The target is a hydrogenase maturation protease from an Acidobacteriota bacterium.

Target sequence: MNKSGLTQHDGKALLIGIGNEWRGDDGVGILAARMIREAMIESLTVIEQSGDGAQLMEAWQGAGKVIIIDAMQSGAAPGAFRLMNAGQSPLPANILKGSSHTFGLVEAIELSRALGTLPRELFVYGIEGKQFEIGSALSAEAVKAAETLVAEFQKNV

Starting minibinder sequence: SEKEKERLRMIKERAKVLAKHANRELREYAKEHGLEEVSEEDREKIKKKNKKAGKKVLNLMKRQNPGLFLDNGEDLELLYDLFDELF

All structures and binding effects described here are predictions from computer-modelled interfaces, not measurements.

The first variant carries K49E, in the binder's second helix, and scores far below the starting design. Lys49 donates a hydrogen bond to the backbone of target Leu115. Glutamate cannot act as that donor and reverses the charge, which may explain why the model no longer places the binder reliably. The starting design remains the template, the design on which the next mutations are made.

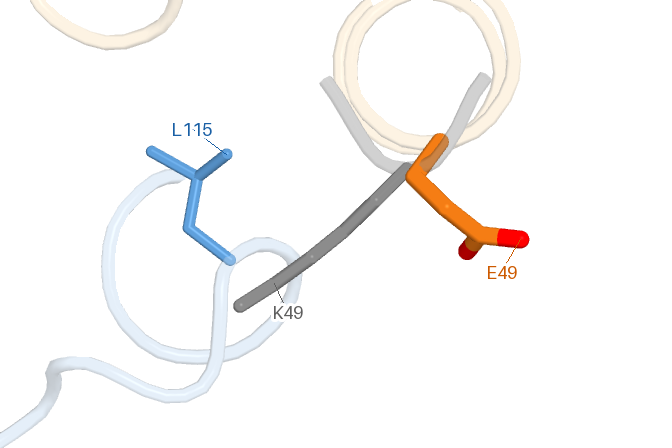
K49E near target Leu115, with the old side chain in gray, the new one in orange and the target in blue. Throughout, dashed lines are the polar contacts of just the one model drawn; the discussion ignores those that don't recur across predictions.

Combining R9L and K20R in the first helix with V57T in the second is predicted to weaken binding greatly. Binder position 9 gives up a marginal contact, while Arg20 preserves the salt bridge to target Glu58. Thr57, similar to valine in shape but more polar, still meets target Leu111 but loses Glu107. The binder shifts, and its Arg24 no longer pairs with Glu58. The effects of the three mutations cannot be separated, and none is kept.

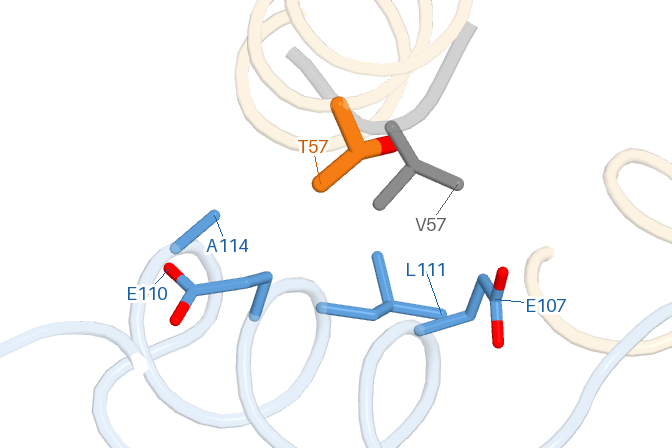
V57T beside target Glu107, Glu110, Leu111 and Ala114.

With A53W, the modelled interaction gets much weaker. The methyl group of binder Ala53, in the second helix, rests against target Ala114 and Leu115. With tryptophan there, no dependable binding arrangement emerges, suggesting that the helices approach too closely to admit an indole ring. Alanine stays.

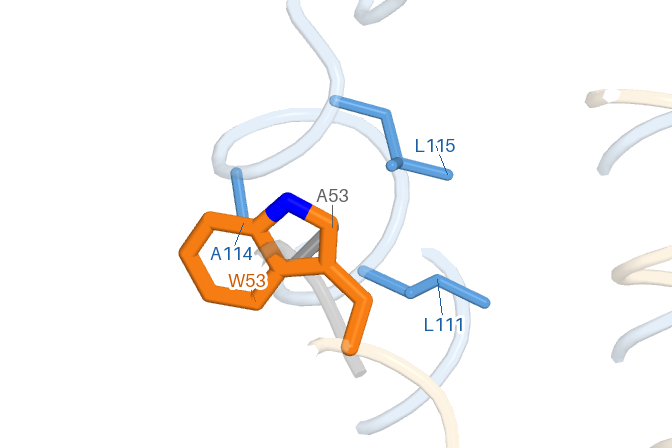
A53W facing target Leu111, Ala114 and Leu115.

The V57I variant scores above the template. Binder Val57 lies against target Glu107 and Leu111, whereas isoleucine, larger by one carbon, lies against Glu110 and Leu111. Farther away, binder Glu6 and Met10 gain contacts with target His101, although binder His21 loses Thr117. A slightly fuller nonpolar contact may seat the binder better, and this variant becomes the template.

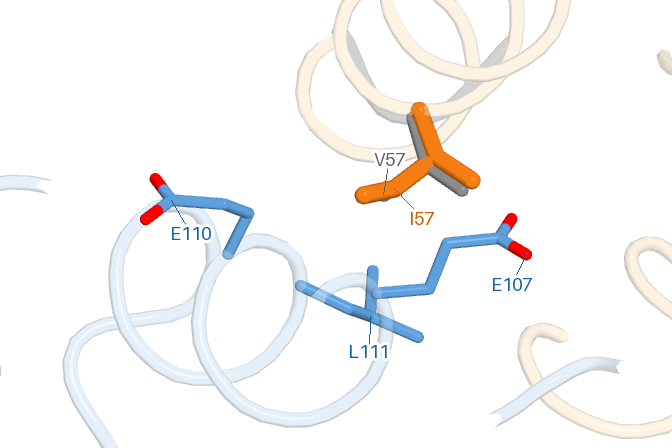
V57I among target Glu107, Glu110 and Leu111.

Q64R, farther along the second helix, is predicted to impair binding severely. Binder Gln64 only grazes target Ser100, Val106 and Glu107, and arginine forms a salt bridge with Glu107. However, binder Met10 loses target His101, Glu13 loses Phe103, and Asn65 loses its hydrogen bond to Ser100. The new ion pair seems to come at the expense of the surrounding fit, and it is not retained.

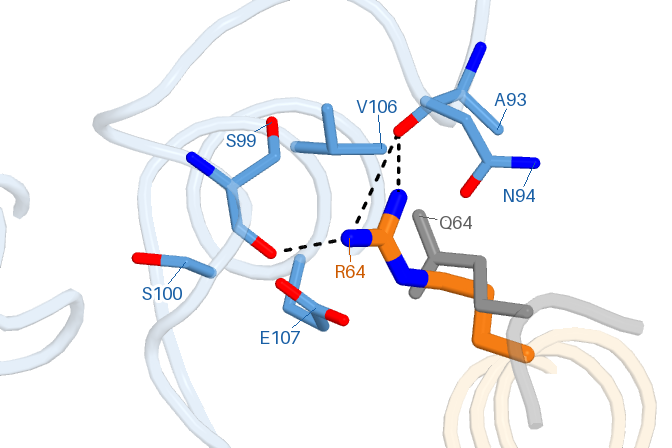
Q64R with nearby target residues, including Ser100, Val106 and Glu107.

The variant with R9S is expected to be a stronger binder than the template. Binder Arg9 merely brushes target His101, and serine makes no lasting contact with the target, so the contacts do not explain the gain. The mutation joins V57I in the template.

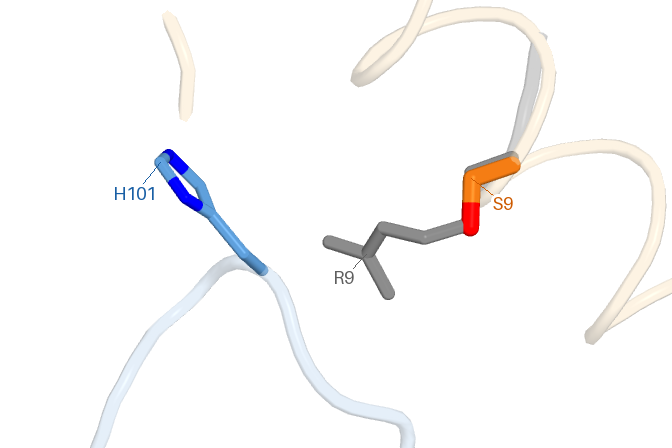
R9S near target His101.

Together, R14Q, L60A and Q64A score far below the template. Arg14, in the binder's first helix, hydrogen-bonds to the backbone of target His101 and Thr102, leans on Phe103 and forms a salt bridge with Glu107. Leu60, in the second helix, covers target Glu107 and Glu110, while Gln64 makes only glancing contacts. With all three side chains shortened, the binder's placement becomes uncertain. Lost packing and polar bonds are plausible causes, but no single mutation can be blamed, and the set is dropped.

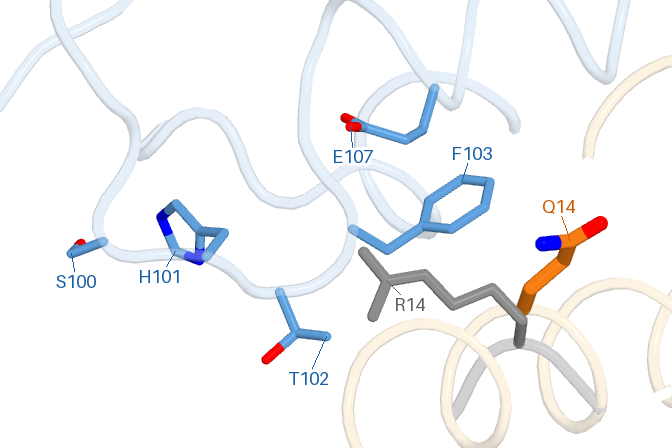
R14Q beside target Ser100, His101, Thr102, Phe103 and Glu107.

N50H leaves predicted binding essentially unchanged. In the binder's second helix, Asn50 hardly reaches target Leu115, whereas the histidine ring settles against it. Meanwhile, binder His21 trades Leu115 for target Met57, and binder Ala53 loses Ala114. The gains and losses appear to cancel, and the template keeps asparagine.

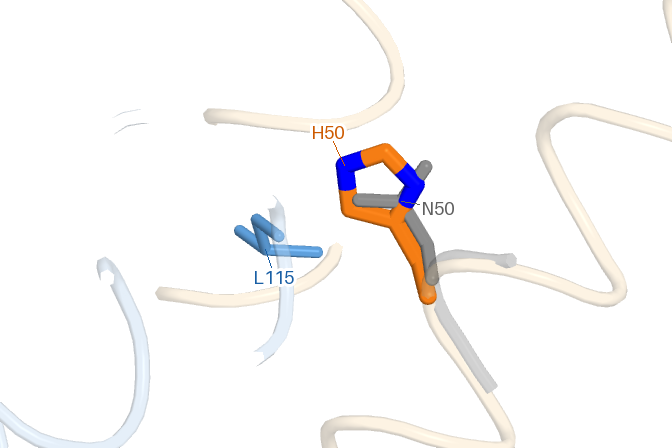
N50H next to target Leu115.

The modelled interaction becomes much weaker with Q64H. Like glutamine, histidine only skims target Val106 and Glu107, and it no longer reaches Ser100. Binder Arg14 also loses its hydrogen bond to the backbone of target His101. The rigid ring may disturb this loop without offering anything in return, so Gln64 stays.

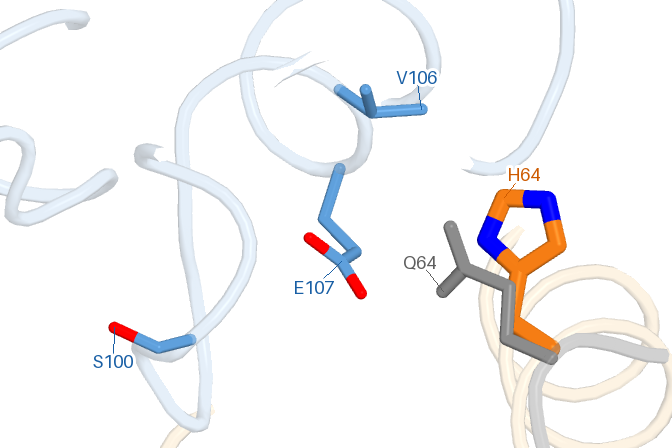
Q64H near target Ser100, Val106 and Glu107.

Q64R, now made on the template containing Ser9, is again predicted to weaken binding greatly. The arginine pairs with target Glu107, hydrogen-bonds to the backbone of Ala93, and lies against Ala93 and Val106. Other contacts appear elsewhere, but binder Glu6 and Met10 both let go of target His101. A side chain can therefore look well connected while the design as a whole fares worse. The mutation is discarded.

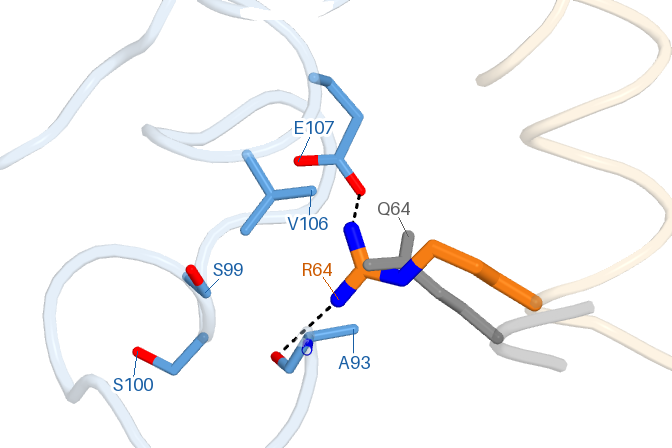
Q64R with surrounding target residues, including Ala93, Val106 and Glu107.

A variant combining R14L, N50H and I57V is predicted to improve binding. Binder Leu14 gives up arginine's backbone hydrogen bonds and salt bridge but keeps the contact with target Phe103, a natural partner for a nonpolar side chain. His50 rests on target Leu115, and the restored Val57 meets Glu107 and Leu111. Binder Glu6 and Met10 leave target His101, while Met10 gains Thr102, Val17 gains Ala54 and His21 gains Met57.

N50H alone was neutral, and valine previously scored below isoleucine, so R14L is a tempting explanation. It is never tested alone, however, and the mutations may depend on one another. All three enter the template.

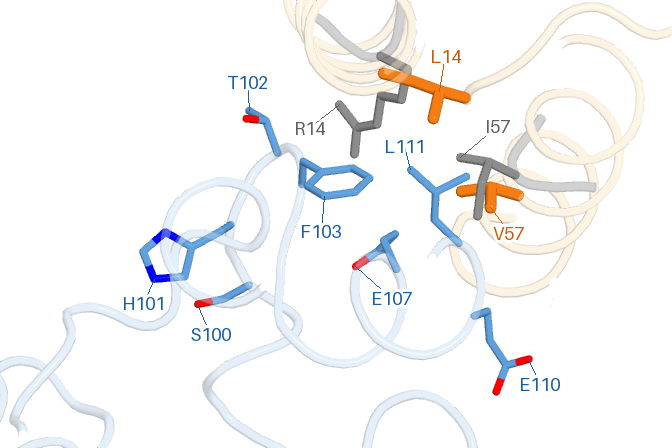
R14L and I57V with nearby target residues, including Phe103, Glu107 and Leu111.

The combination of S9T, V57W and Q64L is expected to give a weaker binder. Binder Thr9 makes firmer contact with target Thr102, and Trp57 spreads across Phe103, Glu107, Glu110 and Leu111, hydrogen-bonding to the Glu107 backbone. Leu64 loses glutamine's contact with target Asn94, while binder Val17 loses Phe103 and His21 loses target Met57. The large ring may crowd the first helix, though its effect is not isolated. The template is unchanged.

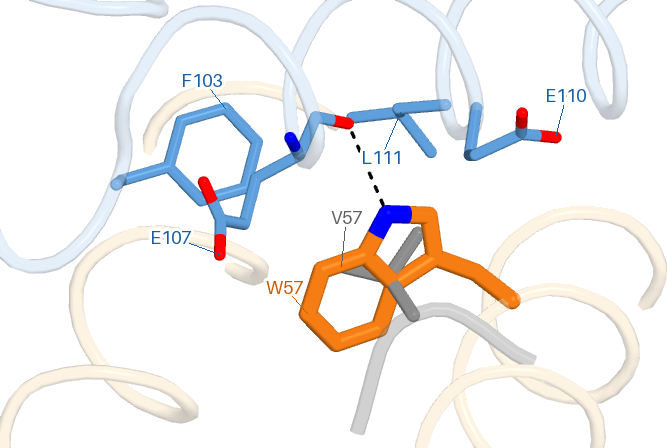
V57W against target Phe103, Glu107, Glu110 and Leu111.

L14K scores far below the template. Lysine still touches target Phe103, but binder Glu13 loses that ring, Met61 loses target Glu107, and Gln64 loses Asn94. Binder Lys49 regains its hydrogen bond to the Leu115 backbone. Lysine brings a charge to this nonpolar contact without the polar bonds that arginine made, which may account for the result. Leu14 is kept.

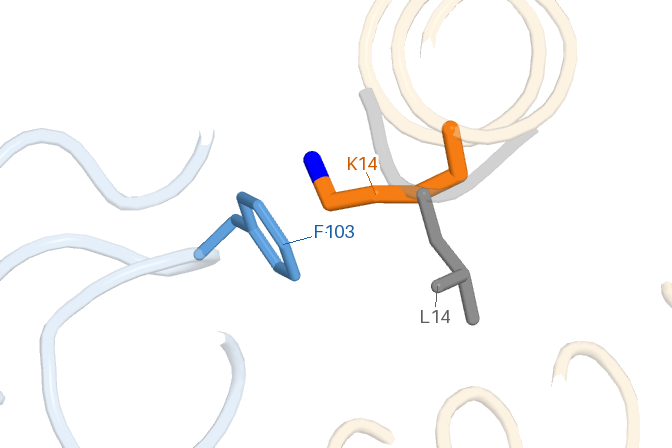
L14K beside target Phe103.

With L18M, in the first helix, the modelled interaction is about as strong as before. Binder Leu18 contacts target Leu111, and the more flexible methionine does not hold that contact. Neighboring Val17 picks up Leu111, perhaps compensating. The template retains leucine.

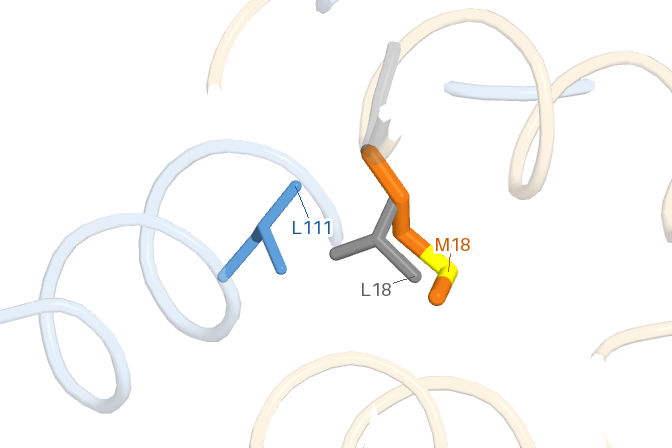
L18M near target Leu111.

Introducing E13D, E28Y and V57T is predicted to impair binding markedly. Binder Glu13 lies against target Phe103 despite the nearby like charge of Asp52, whereas the shorter aspartate scarcely reaches the ring. Tyr28, in the first helix, adds a hydrogen bond to the backbone of target Lys3. Thr57 makes only faint contacts where valine sat firmly, and binder Leu14 loses Phe103. Looser packing around Phe103 and Leu111 is a likely cause, though the individual contributions are unknown. None is carried forward.

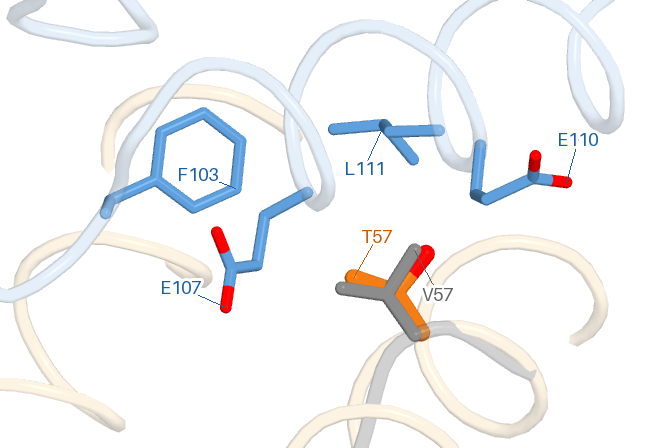
V57T near target Phe103, Glu107, Glu110 and Leu111.

H50Y scores about level with the template. Tyrosine lies against target Leu115 just as histidine does, and no other contacts change. Either ring seems adequate here, and binder His50 stays.

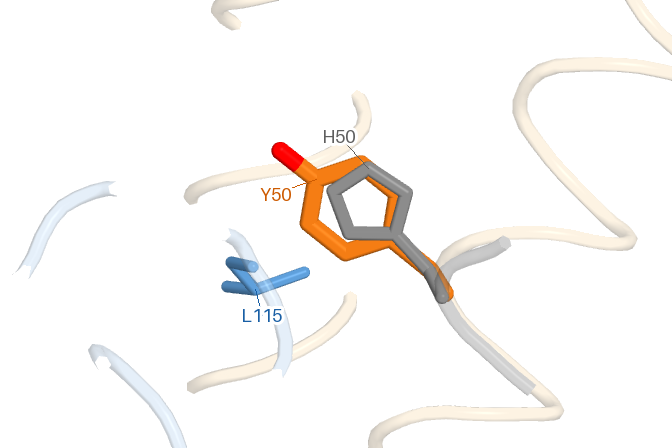
H50Y against target Leu115.

The variant carrying V17T, L18F and Q64Y is expected to be a much weaker binder. Thr17 keeps valine's contacts with target Ala54 and Phe103 and adds Leu111, but brings a hydroxyl into nonpolar surroundings. Phe18 maintains the Leu111 contact. Tyr64 hydrogen-bonds to the backbone of target Leu91 and contacts Ala93, Asn94 and Val106, while binder Leu60 loses Val106 and Glu107. Either the hydroxyl or the added bulk could be responsible, and all three mutations are set aside.

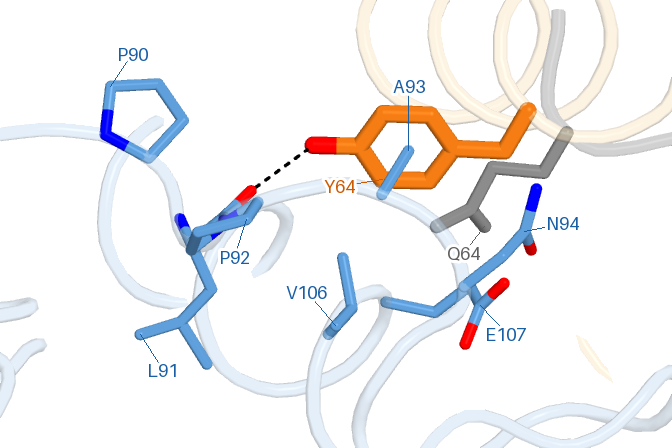
Q64Y with nearby target residues, including Leu91, Ala93, Asn94 and Val106.

V57A is predicted to weaken binding sharply. Alanine still reaches target Leu111 but loses valine's contact with Glu107. Binder Leu14 also loses target Phe103, Met61 loses Glu107, and Gln64 loses Asn94. A lone methyl group appears too small to support the surrounding interface, so valine remains.

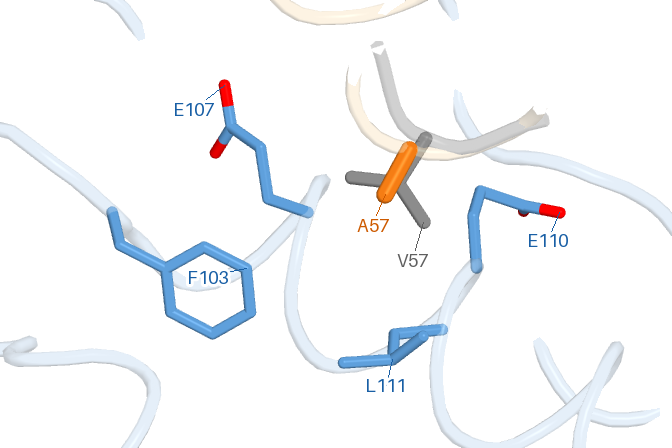
V57A near target Phe103, Glu107, Glu110 and Leu111.

The best design is the template carrying R9S, R14L and N50H, with position 57 back at its original valine. It scores far above the starting design, and its interface is modelled with confidence.

Final sequence: SEKEKERLSMIKELAKVLAKHANRELREYAKEHGLEEVSEEDREKIKKKHKKAGKKVLNLMKRQNPGLFLDNGEDLELLYDLFDELF

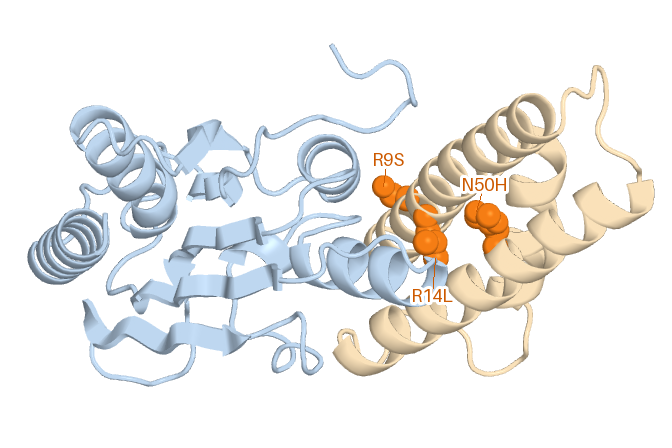
The final complex, with the target in pale blue, the binder in pale orange and the side chains that differ from the start as orange spheres.

For this target, the predictions favor two helices that cover Phe103, Leu111 and Leu115 with closely fitting side chains. On the binder's first helix, Leu14, Val17 and Glu13 meet target Phe103, while Lys20 and Arg24 supply positive charges for target Glu58. Binder position 9 does better with serine than with arginine, and position 18 accepts leucine or methionine.

On the second helix, the predictions favor a small residue at 53, a branched nonpolar residue such as valine or isoleucine at 57, and lysine at 49. Binder Leu60 covers target Val106, Glu107 and Glu110, and position 50 tolerates histidine or tyrosine against Leu115. Every variant that replaces binder Gln64 scores lower, including those with arginine or histidine as the only change.

The choices to avoid are lysine at binder position 14, glutamate at 49, tryptophan at 53 and alanine at 57. Threonine and tryptophan at 57 are also suspect, although they appear only in combinations. Above all, the predictions favor preserving the fit of both helices over adding a salt bridge or hydrogen bond that disturbs it.